Our target was the endonuclease/exonuclease/phosphatase domain-containing protein from Artemia franciscana.

Here is its sequence: MAMEINRYQADVLCLSETKLNGVSEETIPVRDSDNFYLFLNSGACDGSVDHEVGFMIGRRAQKALLAWDPVNPRIARLRLKGRLSNISIIAVYAPTRAVTDADKDSFYTDLEITMQKCPKRDFLILAGDWNSRVGPKDPNIRYFWSIHVQPAVLQWR

And here is the minibinder we started from: SNPFIFIIPRNEVGVFLKALKEIRKAIREGEKDEEKLFKKAVRIIKKGTGKKELSKEEKESARKLVKMVLSTYQN

Structure prediction before any mutation:
Amino acid sequence: MAMEINRYQADVLCLSETKLNGVSEETIPVRDSDNFYLFLNSGACDGSVDHEVGFMIGRRAQKALLAWDPVNPRIARLRLKGRLSNISIIAVYAPTRAVTDADKDSFYTDLEITMQKCPKRDFLILAGDWNSRVGPKDPNIRYFWSIHVQPAVLQWR
Amino acid sequence: SNPFIFIIPRNEVGVFLKALKEIRKAIREGEKDEEKLFKKAVRIIKKGTGKKELSKEEKESARKLVKMVLSTYQN
């Protein structure tokens, strides 16, 4: 029961292909509720809408939010307060084999720098959408991971 | 989509990055055999962590790392 049914109310959703340009923060109300999510988008500032990553952050994770970093359209970092250790979360959308080797190397260089910037005392979660398929794209915006922020409920490794 | 998740202990980020770099290098130099790359990744992680053996879960993570890099560099 990896889902641990009681935890379906995700504290952090890692998103890919948000289709939004620019770096932005928006409050998204939950329909028929006084609850809301904080939406963080890491997109290009040149008007293009490719490979954007982001986060949708629930109320508990909003209370724990220490920082976030919109590194580039393929990489975003989130930092949350934890009980024993803080938590760094990196969401990535990896290039496919159709991208040049130079752009692949640039992606991995940026990822390595981003991981090195995370405090050494943090738990580091790397959540990636390594979209390796070539072919028709799914047109829907997708979350690819949901994460519960409480350290006591995260299964390490 | 092909989602991967890694949970990296606070003191193992450097070892993870070294494994990633060496596996990328091997693939770019022409190595295509997933099993050879997996053995290489396991060796790097053992050396960097000082562990004599990796758990089943740690080996699965090493294989995921190899598959991740293969999916970006190999056709």

Every structure and outcome that follows was predicted by a computer model, and none was measured in an assay.

The first mutant carried E57D, in the binder's third helix, where Glu57 had no lasting contact with the target. Predicted affinity stayed about the same. Aspartate made no lasting contact either, so shortening this side chain while keeping its charge probably mattered little. The starting sequence remained our working design.

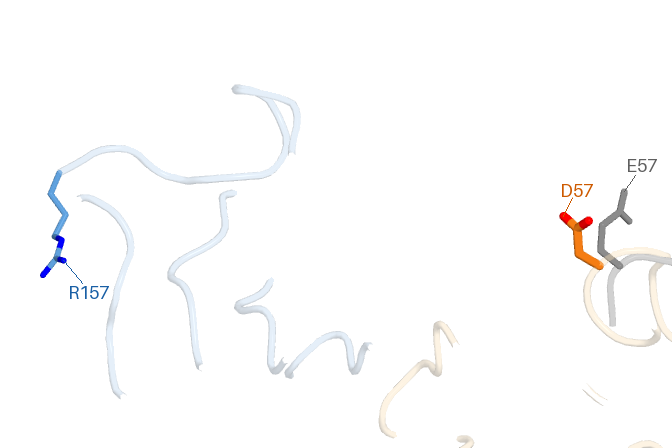
E57D is shown with the target's Arg157; in all close-ups, the old side chain is gray, the new one orange and the target's residues blue. Only one of the repeated predictions is pictured each time, with dashes for its possible hydrogen bonds; some don't hold up in repeat predictions, and the text doesn't count them.

Next came T72W, in the same helix. Thr72 lay against the target's Tyr108 and hydrogen-bonded to it, while its backbone bonded to Lys104. In predicted binding, the advantage went to the working design. Tryptophan touched the target's Ala94, Tyr108 and Trp130 but made neither hydrogen bond, which suggested that threonine's particular fit was worth more than extra bulk.

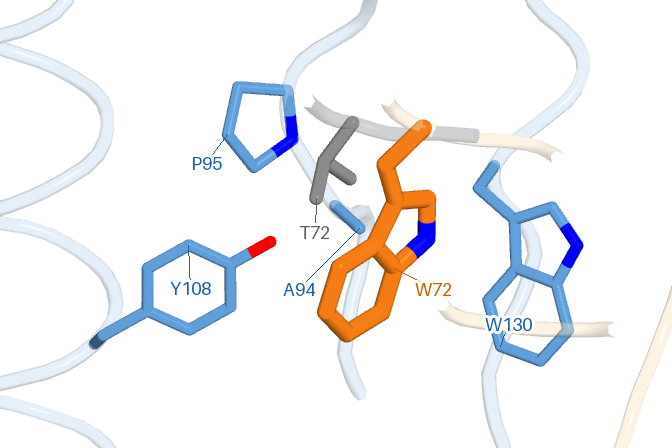
T72W is shown with the target's Ala94, Pro95, Tyr108 and Trp130.

I7W and I8W came together in the binder's strand. Ile7 only grazed the target's Leu124 and Ile125, whereas Ile8 rested on Leu124 and shared a backbone hydrogen bond with it. Per the model, binding moved neither up nor down. Trp7 settled on the target's Ile125, but Trp8 lost the hold on Leu124, and the binder's Phe16 left the target's Met115 and Leu126. New contacts elsewhere on the binder's helices may have offset those losses. Neither substitution was kept.

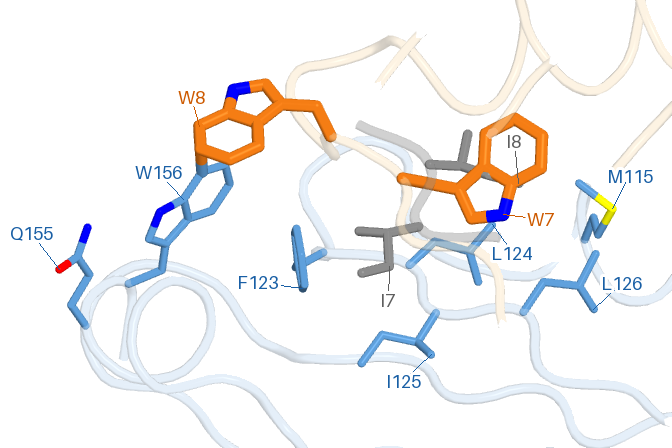
I7W and I8W are shown with target residues including Phe123, Leu124, Ile125 and Leu126.

M68L changed a third-helix methionine that leaned on the target's Trp130. In this mutant, predicted recognition of the target was intact. Leucine met the same ring, apparently as an adequate hydrophobic stand-in, and the working design stayed as it was.

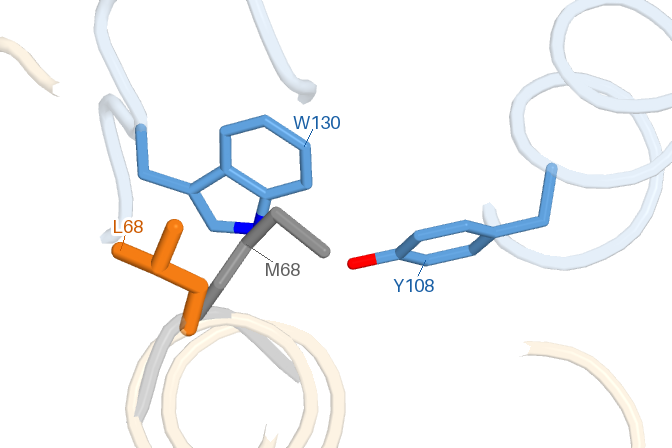
M68L is shown with the target's Tyr108 and Trp130.

P3H took us to the beginning of the binder's strand, where Pro3 sat against the target's Trp145. The computed result was tighter binding. Histidine touched the target's Asp129 and Phe144 and hydrogen-bonded to the backbone of Phe144. Those contacts may have helped, as may simply removing proline, whose ring restricts the backbone and often suits a strand poorly. P3H entered the working design.

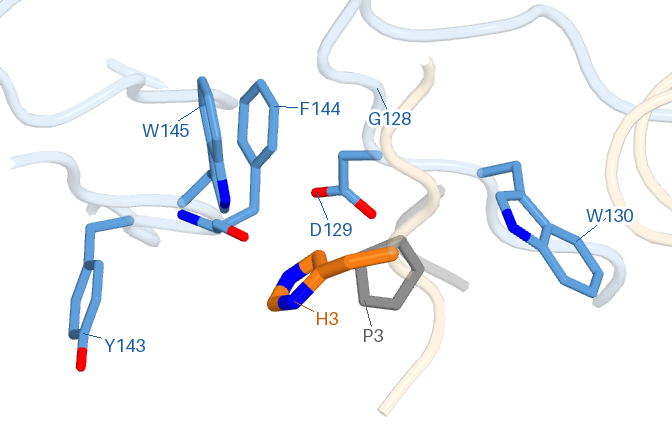
P3H is shown with target residues including Asp129, Phe144 and Trp145.

Next door, F4L replaced a phenylalanine that lay on the target's Trp130 and paired its backbone with Gly128. This substitution was expected to make binding weaker. Leucine kept both interactions, so the contacts alone did not explain the loss. Perhaps a broad aromatic ring covered the tryptophan better than a smaller, branched side chain could.

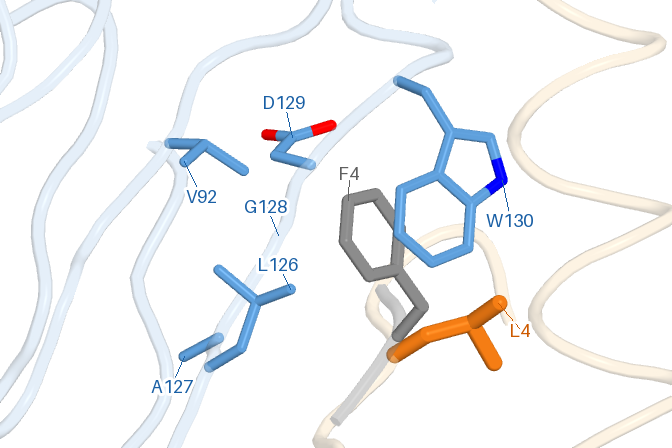
F4L is shown with target residues including Val92, Gly128 and Trp130.

T72W was then tried on the binder carrying His3. Here Thr72 touched the target's Pro95 and Tyr108, with hydrogen bonds to Tyr108 and Lys104. Predicted affinity went down sharply. Tryptophan kept the Lys104 bond and reached the target's Ala94 and the backbone of Arg97, but lost Pro95 and Tyr108. The large ring probably could not sit where threonine had.

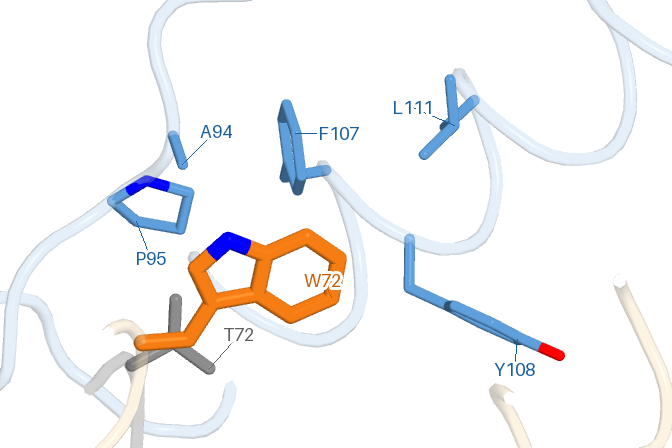
T72W is shown with the target's Ala94, Pro95, Phe107, Tyr108 and Leu111.

In the binder's first helix, L17F altered a leucine nestled against Glu112, Met115 and Gln116 on a target helix. The binding prediction favored the working design by a wide margin. Phenylalanine still met Glu112 and Met115 but lost Gln116, and the binder's Arg10 came away from the target's Pro119. Both side chains are hydrophobic, so the likely problem was shape.

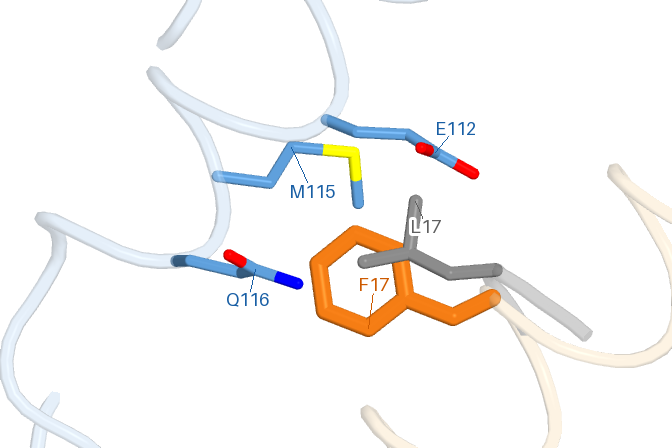
L17F is shown with the target's Glu112, Met115 and Gln116.

Q74D fell in the binder's tail, where Gln74 only brushed the target's Arg97. Modelled binding moved downward. Aspartate also just brushed that arginine, forming no salt bridge despite its opposite charge. The binder's Arg10 again lost the target's Pro119, but nothing at the substituted site explained the result.

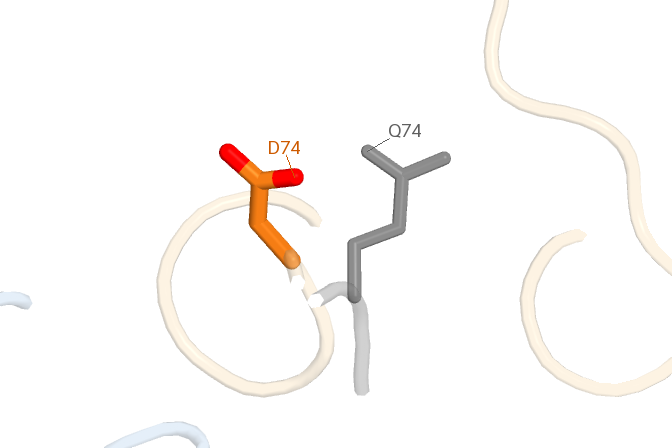
Q74D is shown alone, with no target residue close enough to be drawn.

H3L replaced the binder's histidine that touched the target's Asp129 and Phe144 and bonded to the latter's backbone. In this mutant, predicted recognition was better. Leucine gave up that bond and lay against Asp129 and Trp145. Among other shifts, the binder's Phe4 gained a backbone hydrogen bond to the target's Trp145, and the binder's Arg24 a salt bridge to the target's Glu112. The strand may have seated better, though the contacts singled out no cause. Leu3 was carried forward.

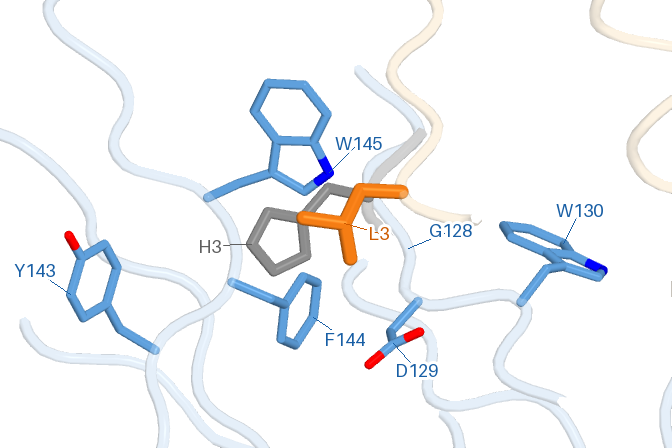
H3L is shown with target residues including Asp129, Phe144 and Trp145.

The next mutant combined L17H with M68L. Leu17 rested on the target's Glu112, Met115 and Gln116, and the binder's Met68 on the target's Trp130. The calculation gave much weaker binding. Leu68 kept its partner, while His17 bonded to the backbone of Glu112 but lost Met115. The binder's Phe16 also lost the target's Met115 and Leu126. Because M68L alone had been neutral earlier, the likelier cause was a polar histidine disturbing this hydrophobic cluster.

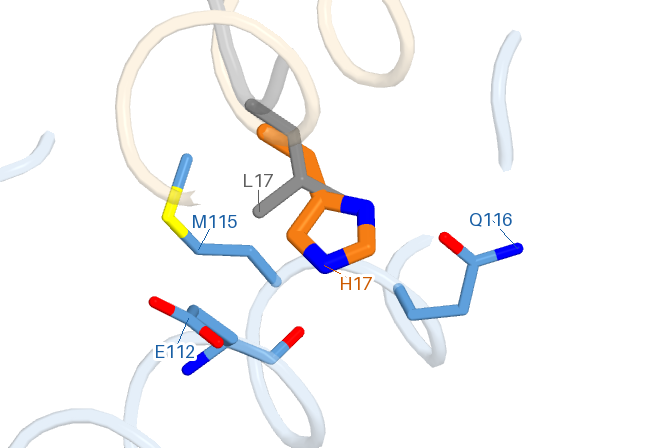
L17H is shown with the target's Glu112, Met115 and Gln116.

M68L was also paired with T72S. Met68 touched the target's Trp130, while the binder's Thr72 both touched and hydrogen-bonded to the target's Lys104 and Tyr108. Adding the pair was predicted to make binding far weaker. Leucine stayed on Trp130, and serine kept both bonds and added others to the target backbone at Pro95 and Arg97. However, the binder's Tyr73 lost the target's Asp105 and Tyr108, and the binder's Phe4 lost its bond to Trp145. Given the earlier tolerance of M68L, threonine's methyl group may have helped hold this end of the helix in position.

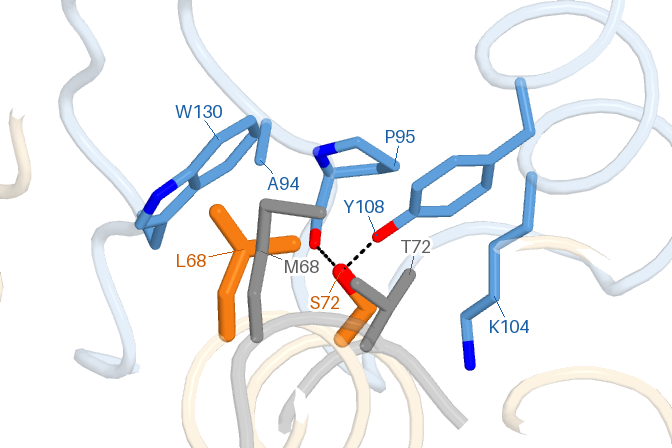
T72S and M68L are shown with the target's Ala94, Pro95, Lys104, Tyr108 and Trp130.

R10P and N11E arrived together at the start of the binder's first helix. Arg10 lay against Arg121 in a target loop, putting like charges close together, and the binder's Asn11 shared a backbone hydrogen bond with the target's Lys120. Predicted affinity went up. Pro10 fitted against the target's Arg121, Asp122 and Phe123, while the new glutamate made no persistent contact. Relief of charge repulsion, proline's fit at a helix start and a more negative charge near a basic loop were all plausible, but neither substitution was tested alone. Both joined the working design.

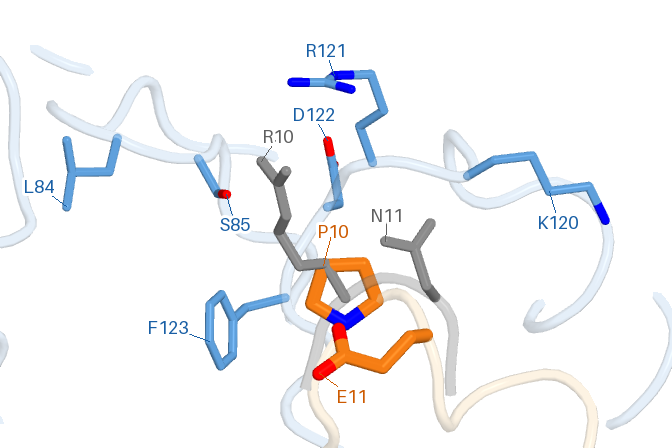
R10P and N11E are shown with target residues including Lys120, Arg121, Dummy122 and Phe123.

Farther along that helix, K21V replaced a lysine resting on the target's Glu112. Against the working design, predicted binding was a tie. Valine touched the same glutamate, suggesting that a positive charge was dispensable here.

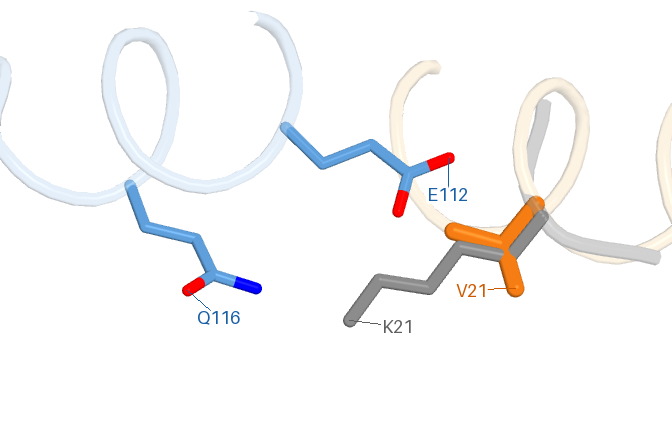
K21V is shown with the target's Glu112 and Gln116.

Another mutant joined K21N with S71M. Lys21 touched the target's Glu112, and the binder's Ser71 skimmed the target's Arg97, Trp130 and Ser132. Per the model, binding moved in neither direction. Asparagine hydrogen-bonded to Glu112 and methionine reached Trp130, but the binder's Arg24 lost its salt bridge to Glu112. Gains and losses may have cancelled.

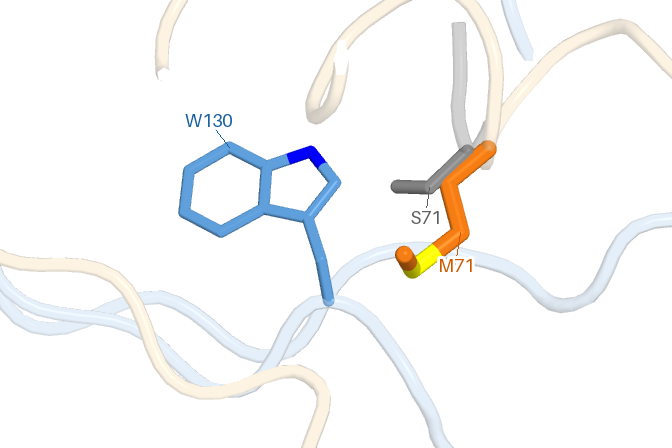
S71M is shown with the target's Trp130.

K21R again changed the binder's lysine beside the target's Glu112. Predicted recognition was essentially unchanged. Arginine formed a salt bridge with that glutamate, perhaps adding little because the binder's Arg24 already supplied one. The working design kept Lys21.

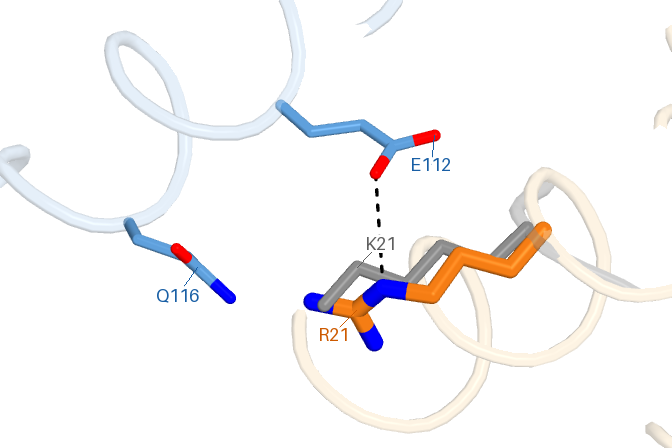
K21R is shown with the target's Glu112 and Gln116.

M68L returned by itself, with Met68 still lying on the target's Trp130. Computed binding was unaltered. Leucine kept the contact and added a backbone hydrogen bond to Trp130, yet either hydrophobic side chain seemed sufficient, and methionine stayed.

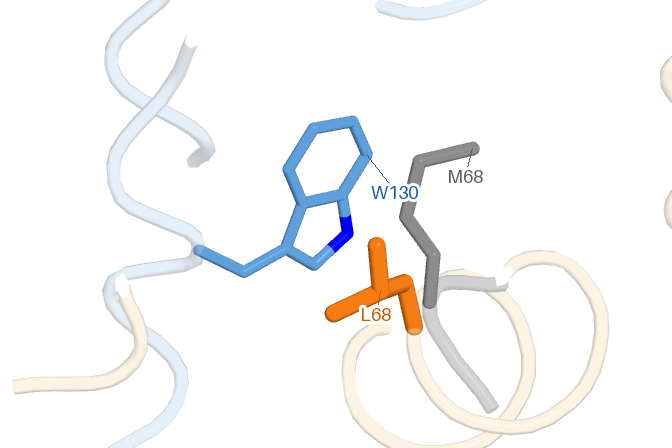
M68L is shown with the target's Trp130.

Back in the binder's strand, I5Y replaced an isoleucine touching the target's Ile125, Ala127 and Trp145. It was expected to make binding no different. Tyrosine kept Ala127 and Trp145 but lost Ile125, while the binder's Leu3 and Phe4 lost their contacts with Trp145. The larger ring may have compensated for its neighbors, but it was not adopted.

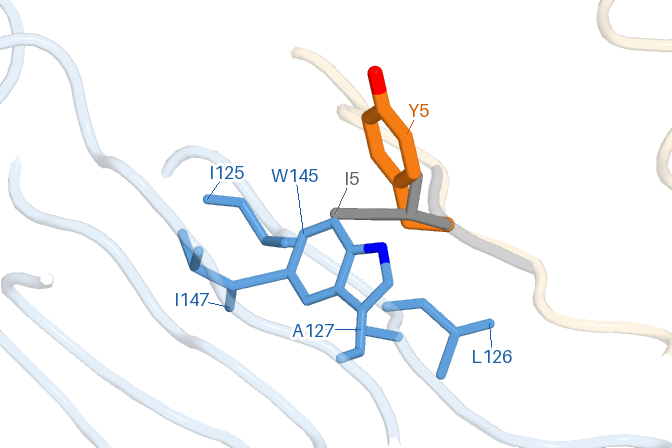
I5Y is shown with target residues including Ile125, Ala127 and Trp145.

L3E put a charge where the binder's Leu3 met the target's Asp129 and Trp145. Predicted affinity stayed about the same. Glutamate kept both contacts and formed a salt bridge with the target's Arg142, possibly offset by repulsion from Asp129. Leucine remained, although this position apparently did not require a hydrophobic side chain.

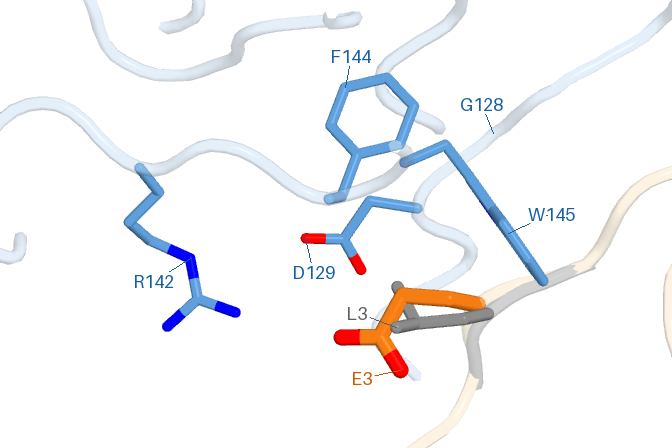
L3E is shown with target residues including Asp129, Arg142 and Trp145.

The best design overall therefore carried P3L, reached by way of histidine, together with R10P and N11E. It was predicted to bind far better than the starting design, and its interface was modelled with confidence.

Here is its sequence: SNLFIFIIPPEEVGVFLKALKEIRKAIREGEKDEEKLFKKAVRIIKKGTGKKELSKEEKESARKLVKMVLSTYQN

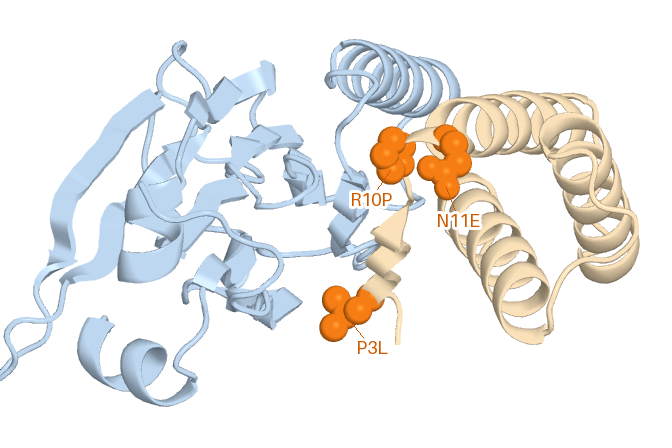
The whole final complex is shown with the target pale blue, the binder pale orange and the side chains that differ from the start as orange spheres.

So what did this target want from a binder? The predictions favored a strand pairing with the target's own, with backbone hydrogen bonds from the binder's Phe4, Phe6 and Ile8 to the target's Gly128, Leu126 and Leu124. At binder position 4, an aromatic ring on the target's Trp130 did better than leucine. At position 3, leucine did better than histidine or proline, and glutamate matched leucine. Near the target's basic loop, proline and glutamate at binder positions 10 and 11 were favored as a pair over arginine and asparagine.

On the binder's helices, the favored design placed hydrophobic Val13, Phe16, Leu17 and Leu20 over the target's Tyr108, Met115, Leu124 and Leu126. The binder's Arg24 and Arg28 supplied positive charges for the target's Asp101, Asp105 and Glu112, and the binder's Thr72 and Tyr73 held the target's Lys104 and Tyr108, though several of these positions were never varied. Binder positions 5, 21, 57 and 68 tolerated the single substitutions tried. The predictions argued against phenylalanine and probably histidine at 17, tryptophan and probably serine at 72, and aspartate at 74. Above all, they favored preserving the close fit of the binder's Leu17 and Thr72, for which neither added bulk nor added hydrogen bonds made up.